# Reviewing a nanobody against a Planctomycetota CBS domain-containing protein

The starting design is a 115-residue nanobody (VHH) that lies across a loop and the adjoining helix of its target, a CBS domain-containing protein from Planctomycetota. All structures here, and every gain or loss in binding, are computer predictions that no experiment has checked.

Target sequence: MLEAKDIMTKQVVCIKKDTPIFEAIRLMADNNITGIPVVKDDRTLVGMLSEQDVLRLFHTYDDEKDRTVNDFMTQPAIHFEEHELLLDVCYCLRDNSIRRVPVTSNGKVTGVISRSDILKCIIKQAEKNNLQKAGKSK

Starting nanobody: EVQLVESGGGLVQAGESLRLSCAASGSISSSRPAGWYRQPPGKQREGVAAIHDEVLAAYAESVKGRFAISKANAKNTVYLQMNSLRPEDTAVYYCKVRFGSQPYWGQGTQVTVSS

Here is the predicted structure of the unmutated complex.
Amino acid sequence: MLEAKDIMTKQVVCIKKDTPIFEAIRLMADNNITGIPVVKDDRTLVGMLSEQDVLRLFHTYDDEKDRTVNDFMTQPAIHFEEHELLLDVCYCLRDNSIRRVPVTSNGKVTGVISRSDILKCIIKQAEKNNLQKAGKSK
Amino acid sequence: EVQLVESGGGLVQAGESLRLSCAASGSISSSRPAGWYRQPPGKQREGVAAIHDEVLAAYAESVKGRFAISKANAKNTVYLQMNSLRPEDTAVYYCKVRFGSQPYWGQGTQVTVSS
């Protein structure tokens, strides 16, 4: 029924592969996000940097502090085109234990979908059903 | 590497039915998401139906009640039963299966519905 574009968050924080890794970690922490799409200048998706990708820096910071996102990012990035069905996205997030996926149009990032976006959709549907049930009890 | 081959397309009249098949070269399981998409002439590819597990299916509003997606895991095949076809259902139909996190697409099969 719903497509990825129907529920995606359109305000997407993105980074480039040459971004210093510490800057990327600061962005994730400051924005309370678990993953950031890695893009080219034209927003073409090239990878995904997640909190899991950078956990090793807890032990190795002094050795790797000068590295970039390119050294840590996941390639290829798990992503969906805008027209793909939301059911497919939901099970991908569940089955791969991931929290966010980029949404693209012709390979360029236009949004992200998180588990929180899906939960908000479920809540909206439940509230709509309750209002319809109350309206019909007349 | 997984290859997907669609079949069952063709030219039919409005109101008729077609059954599309998508044979996968690799094992598909009840937990692997599978779906059908279509690209109408001059338009972007759009989702038609998706299935996950044995019974969890979703459909585009334009096909709900007319189309049914199913999987036969023993045959590594995904099906799309298309009933009460309309001219606006004319498109190239593609199957998609995800293995791990990677989508695999078929080459497409043409469905043409004449009025």
């Amino acid at each position: 029924m719903l497509e990825a574009k129907d529920i995606m968050t359109k305000q997407v924080v993105c980074i480039k592969k040459d971004t210093p890794i510490f800057e990327a970690i600061r962005l994730m922490a400051d924005n309370n996000i678990t993953g950031i799409p890695v893009v080219k200048d034209d927003r073409t998706l090239v990878g995904m940097l997640s909190e899991q990708d950078v956990l090793r820096l807890f032990h190795t910071y002094d050795d790797e502090k000068d590295r970039t996102v390119n050294d840590f990012m996941t390639q290829p990035a798990i992503h969906f085109e805008e027209h793909e069905l939301l059911l497919d996205v939901c099970y991908c997030l569940r089955d791969n234990s991931i929290r966010r996926v980029p949404v693209t149009s012709n390979g360029k990032v236009t949004g992200v979908i998180s588990r929180s976006d899906i939960l908000k959709c479920i809540i909206k549907q439940a509230e709509k059903n309750n209002l319809q049930k109350a309206g019909k009890s007349k | 590497e997984v290859q997907l081959v669609e079949s069952g397309g063709g030219l039919v009249q409005a109101g008729e039915s077609l059954r599309l098949s998508c044979a996968a070269s690799g094992s598909i399981s009840s937990s692997r998401p599978a779906g059908w998409y279509r690209q109408p002439p001059g338009k972007q590819r759009e989702g038609v139906a998706a299935i996950h597990d044995e019974v969890l299916a979703a459909y585009a509003e334009s096909v709900k009640g007319r189309f049914a997606i199913s999987k036969a895991n023993a045959k590594n095949t995904v099906y799309l039963q298309m009933n009460s076809l309309r001219p606006e259902d004319t498109a190239v139909y593609y199957c998609k299966v995800r293995f791990g996190s990677q989508p695999y697409w078929g080459q497409g099969t043409q469905v043409t519905v004449s009025s």

Numbering is sequential along each chain and follows no antibody scheme. The nanobody's CDR3 meets the target loop from Ile78 to Glu84, while framework residues Tyr37 and Arg45 rest against the target's His83. CDR2 covers the helix that carries Leu87, Tyr91, Arg94 and Asp95. Each variant is compared with the parent, the best design up to that point, and every change is in the nanobody.

## His52→Tyr

With His52→Tyr in CDR2, the variant is about as likely to bind as the parent, by the model. Histidine packs against the target's Tyr91 and hydrogen-bonds to Asp95. Tyrosine keeps the packing but bonds to Arg94 instead, and the nanobody's Ala58 loses touch with the target's Leu87. One polar aromatic ring seems to stand in for another, and His52 stays.

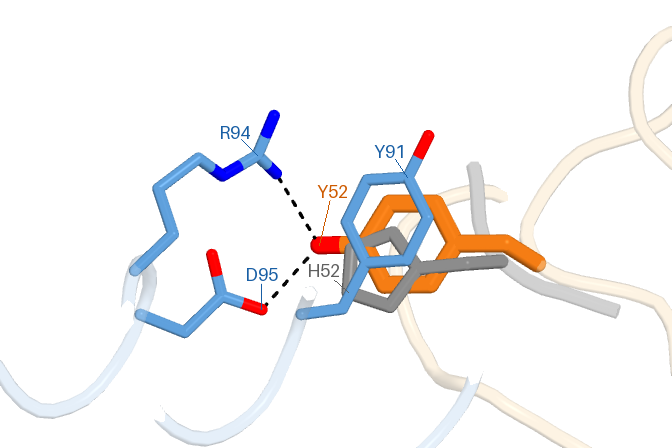
His52→Tyr beside the target's Tyr91, Arg94 and Asp95, with the old side chain in gray, the new one in orange and target residues in blue. Only one of the repeated predictions is pictured each time, with dashes for its possible hydrogen bonds; the text follows the consensus of the predictions, so the two can differ.

## Pro33→Ser

Pro33→Ser in CDR1 leaves the score essentially level. Proline only grazes the target's Asp88, whereas the serine hydroxyl hydrogen-bonds to it. The neighbouring Arg32 gains a salt bridge to the target's Asp95 but also nears the positively charged Arg94, and His52 loses its bond to Asp95. Gains and losses may cancel, and the change is not kept.

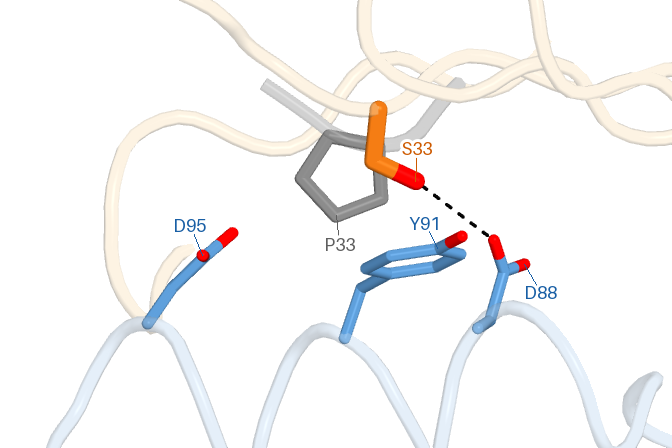
Pro33→Ser with the target's Asp88, Tyr91 and Asp95.

## Arg98→Val

The CDR3 change Arg98→Val is inferior by the score. Arginine does three jobs on the target: it hydrogen-bonds to the His79 backbone, packs on Phe80 and forms a salt bridge with Glu84. Valine is short and uncharged, so it can supply neither polar link, which may be why the model finds no convincing placement. Arg98 is retained.

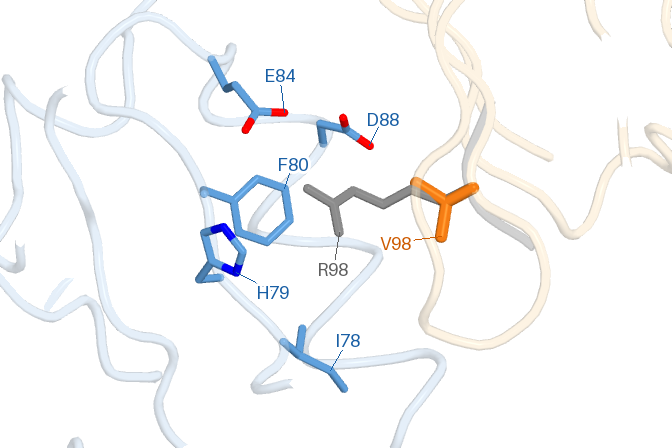
Arg98→Val laid onto the parent's pose, with the target's Ile78, His79, Phe80, Glu84 and Asp88.

## His52→Arg

The model rates His52→Arg less likely to bind. The position of the complex becomes uncertain, so no new contacts can be set against histidine's hold on the target's Tyr91 and Asp95. Arginine could in principle pair with Asp95, but it gives up the ring and brings positive charge near the target's Arg94. The parent stands.

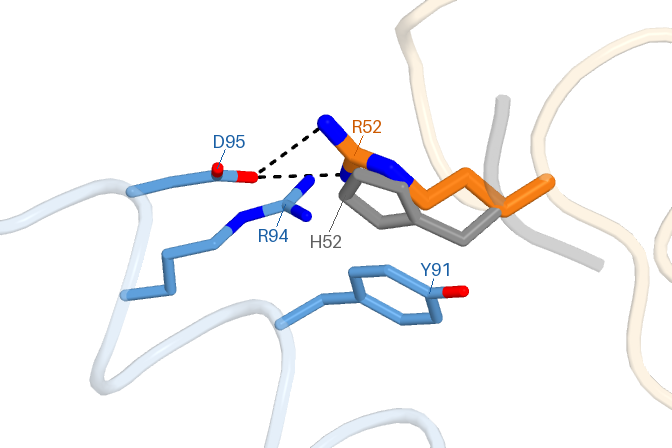
His52→Arg with the target's Tyr91, Arg94 and Asp95.

## Gly100→Val

Gly100→Val in CDR3 is superior by the score and becomes the parent. Glycine has no lasting contact, while valine packs against the target's Ile78. Next door, Ser101 gains packing on the target's Pro76 and a backbone-to-backbone hydrogen bond with His79. Farther off, Ala60 picks up the target's Met1 as Ala58 leaves Leu87. Valine probably helps both by covering a hydrophobic side chain and by restricting a flexible loop.

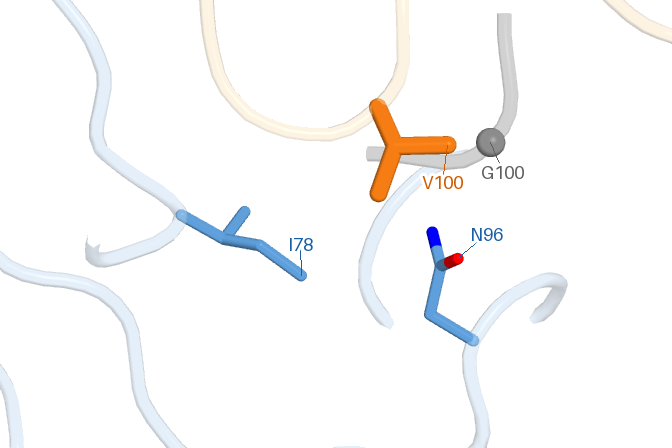
Gly100→Val with the target's Ile78 and Asn96.

## Ala50→Tyr

Ala50→Tyr in CDR2 makes binding neither more nor less likely, by the model. In this parent, alanine merely brushes the target's Leu85, Leu87 and Asp88. Tyrosine packs on Leu87, Asp88 and Tyr91, and the nanobody's Arg98 adds a salt bridge to Asp88. There appears to be room for a ring, but the contacts do not explain why filling it earns nothing. Ala50 remains.

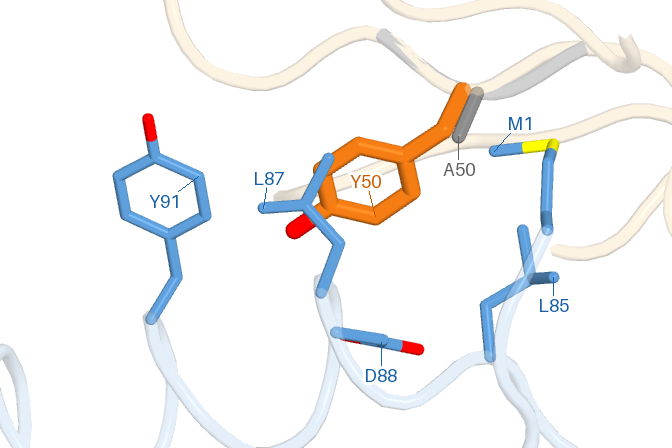
Ala50→Tyr with the target's Met1, Leu85, Leu87, Asp88 and Tyr91.

## His52→Asn

His52→Asn is far inferior by the score and is dropped. The parent's histidine packs on the target's Tyr91, while the asparagine variant cannot be placed reliably. Asparagine can make similar hydrogen bonds but offers much less flat surface. Since tyrosine is tolerated here and both arginine and asparagine fare worse, the aromatic ring is probably what matters.

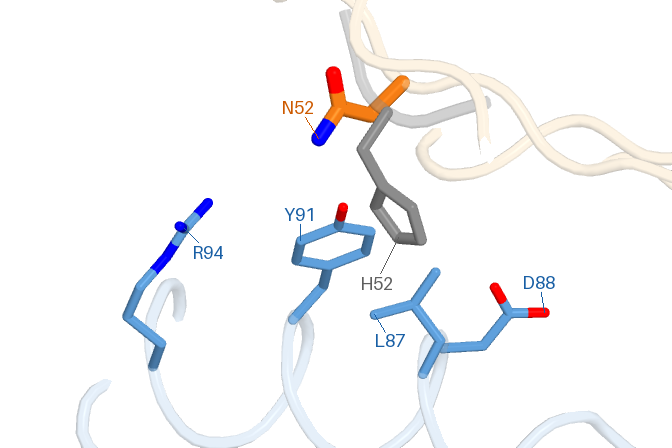
His52→Asn with the target's Leu87, Asp88, Tyr91 and Arg94.

## Gln102→Asp

Binding is less likely, by the model, after Gln102→Asp in CDR3. Glutamine makes only glancing contact with the target's His79, and the variant has no dependable pose, so contacts say little about the cause. An added negative charge may be unwelcome near a loop bearing Glu81 and Glu84. Gln102 is kept.

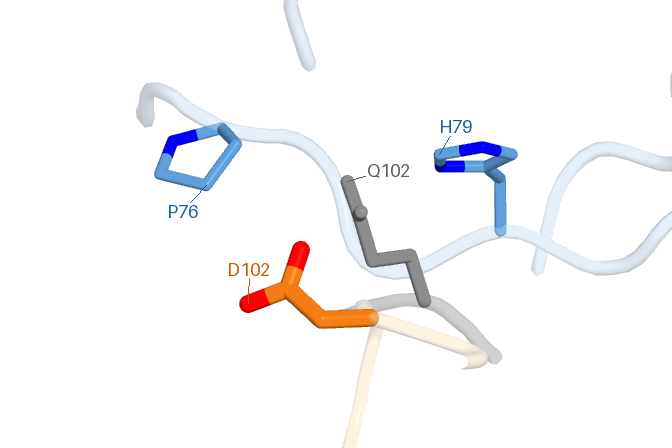
Gln102→Asp laid onto the parent's pose, with the target's Pro76 and His79.

## Ser31→Tyr

Ser31→Tyr in CDR1 yields a variant much less likely to bind, by the model, and is discarded. Serine has no persistent contact with the target, yet with tyrosine the model cannot settle on a binding position. No lost contact accounts for this, though a bulky ring might disturb the shape of CDR1.

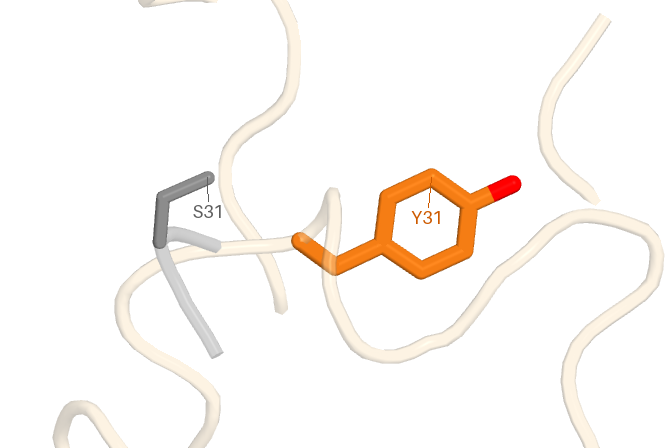
Ser31→Tyr laid onto the parent's pose, with no target residue close enough to be drawn.

## Lys96→Arg

By the score, Lys96→Arg in CDR3 is greatly inferior. Lysine forms salt bridges with both Glu84 and Asp88 of the target, whereas the arginine variant gives no trustworthy complex. The charge is unchanged, so shape is the likelier cause: lysine's compact amino group may fit between the two carboxylates where a broad guanidinium group cannot. Lys96 stays.

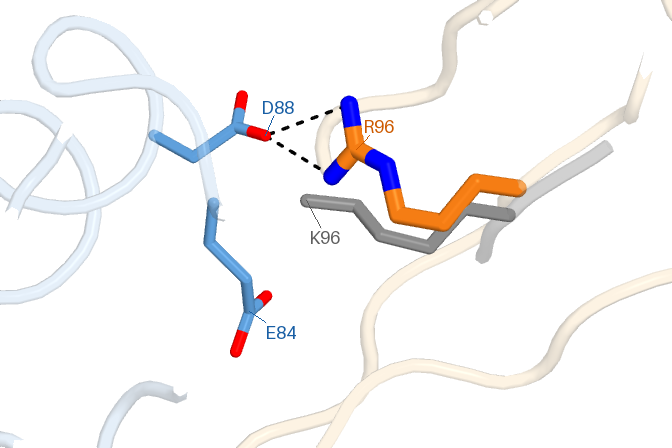
Lys96→Arg with the target's Glu84 and Asp88.

## Pro33→Ser with Val100 present

On the Val100 parent, Pro33→Ser is more likely to bind, by the model, and is carried forward. Serine again turns proline's faint touch on the target's Asp88 into a hydrogen bond. Arg32 forms its salt bridge with Asp95 and also packs against it, though it still comes close to Arg94. This time no contact is lost, which may explain the different result. A change that is neutral on one parent can be worth retesting on another.

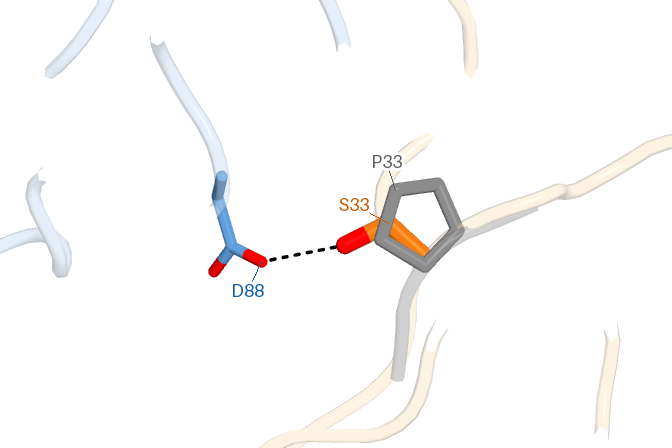
Pro33→Ser with the target's Asp88.

## Arg98→Leu

Arg98→Leu proves far inferior by the score and is rejected. Arginine's links to the target's His79, Phe80 and Glu84 give way to packing on Asp88, and the nanobody shifts. His52 moves onto the target's Leu87 and Asp88, losing its bond to Asp95, and Asp53 hydrogen-bonds to Tyr91. Gln44 and Ala60 let go of the target's Lys5 and Met1, respectively. Together with the valine result, this suggests that arginine's polar links anchor the pose in a way hydrophobic side chains cannot.

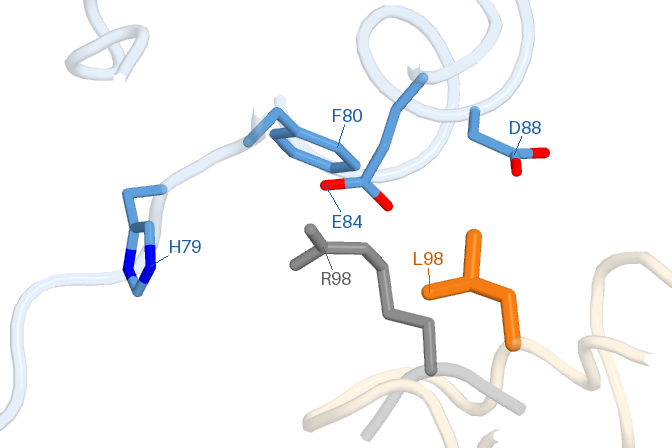
Arg98→Leu with the target's His79, Phe80, Glu84 and Asp88.

## Ser101→Ile

The model finds Ser101→Ile in CDR3 more likely to bind, making it the new parent. Serine packs on the target's Pro76 and hydrogen-bonds with His79. Isoleucine keeps the Pro76 contact and the backbone-to-backbone bond, gives up a second bond to His79, and adds packing on Ile78. Covering more of the nonpolar patch beside Val100 appears to outweigh the lost bond.

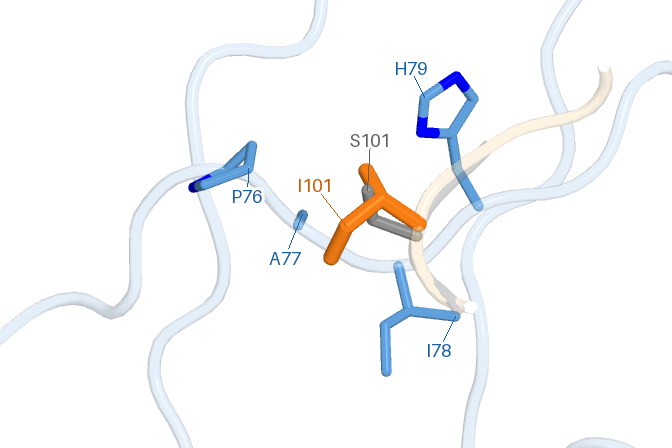
Ser101→Ile with the target's Pro76, Ala77, Ile78 and His79.

## Pro103→Ala

Pro103→Ala in CDR3 comes out inferior by the score. The proline ring packs against the target's Glu81 and Glu84, which alanine hardly reaches. Across the interface, Leu56 loses the target's Tyr91, and Arg32 moves away from Arg94. Proline probably supplies both contact surface and stiffness to the loop, and it is retained.

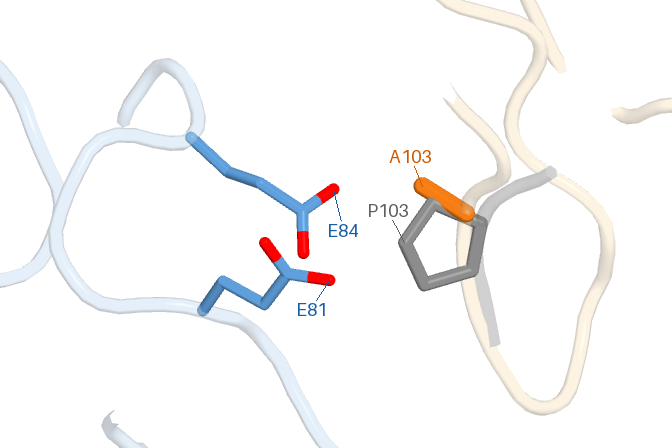
Pro103→Ala with the target's Glu81 and Glu84.

## Glu54→Asp

With Glu54→Asp in CDR2, the variant is less likely to bind, by the model. Neither side chain holds a steady contact, so the effect looks indirect. The nanobody's Asp53 draws near the target's like-charged Asp95, His52 loses its bond to Asp95, and Ala60 leaves Met1. Arg32 does move clear of Arg94, but that is apparently not enough to compensate. Glu54 stays.

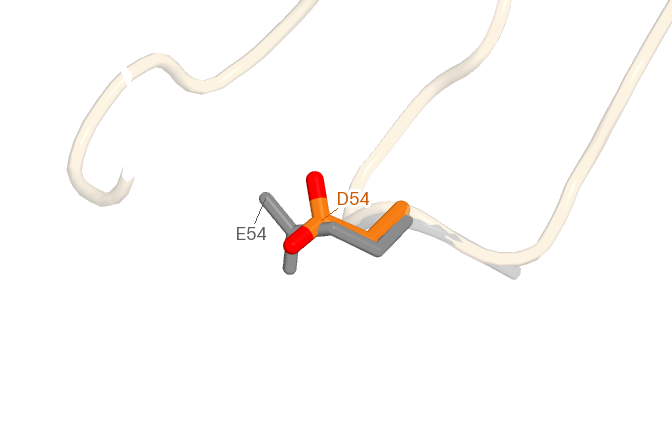
Glu54→Asp, with no target residue near enough to be shown.

## The resulting design

The best design carries Pro33→Ser, Gly100→Val and Ser101→Ile. By the model, it is far more likely to bind than the starting nanobody, and its interface is predicted with confidence.

Final nanobody: EVQLVESGGGLVQAGESLRLSCAASGSISSSRSAGWYRQPPGKQREGVAAIHDEVLAAYAESVKGRFAISKANAKNTVYLQMNSLRPEDTAVYYCKVRFVIQPYWGQGTQVTVSS

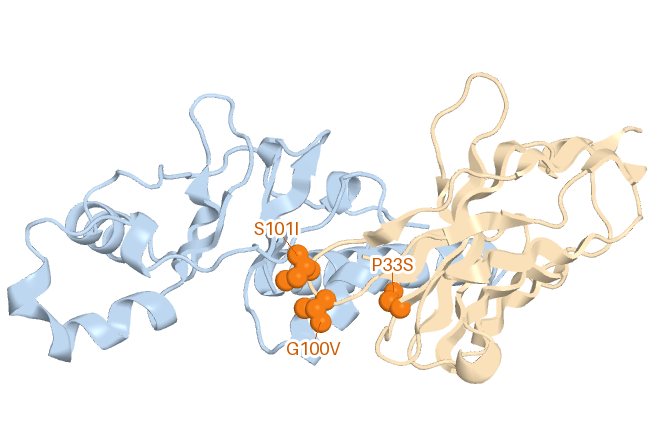
The whole final complex, with the target in pale blue, the nanobody in pale orange and the side chains that differ from the start as orange spheres.

## What this target wants from a binder

The predictions favor positive charge of a particular shape against the target's acidic centre: lysine at nanobody position 96 between Glu84 and Asp88, and arginine at 98 reaching Glu84, Phe80 and the His79 backbone. Beside these, they favor branched hydrophobic side chains at 100 and 101 over Ile78 and Pro76, backbone pairing with His79, and proline at 103 against Glu81 and Glu84.

On the target's helix, they favor an aromatic ring at nanobody position 52 against Tyr91. With Val100 present, they also favor serine at 33, which bonds to Asp88 while Arg32 pairs with Asp95. Framework residues Tyr37 and Trp105 pack on the target's His83 in the final model, but their contribution is untested.

The changes to avoid, on these predictions, are valine or leucine at 98, arginine at 96, arginine or asparagine at 52, and alanine at 103. Positions with little or no target contact also need care, since tyrosine at 31 and aspartate at 54 or 102 all make predicted binding less likely.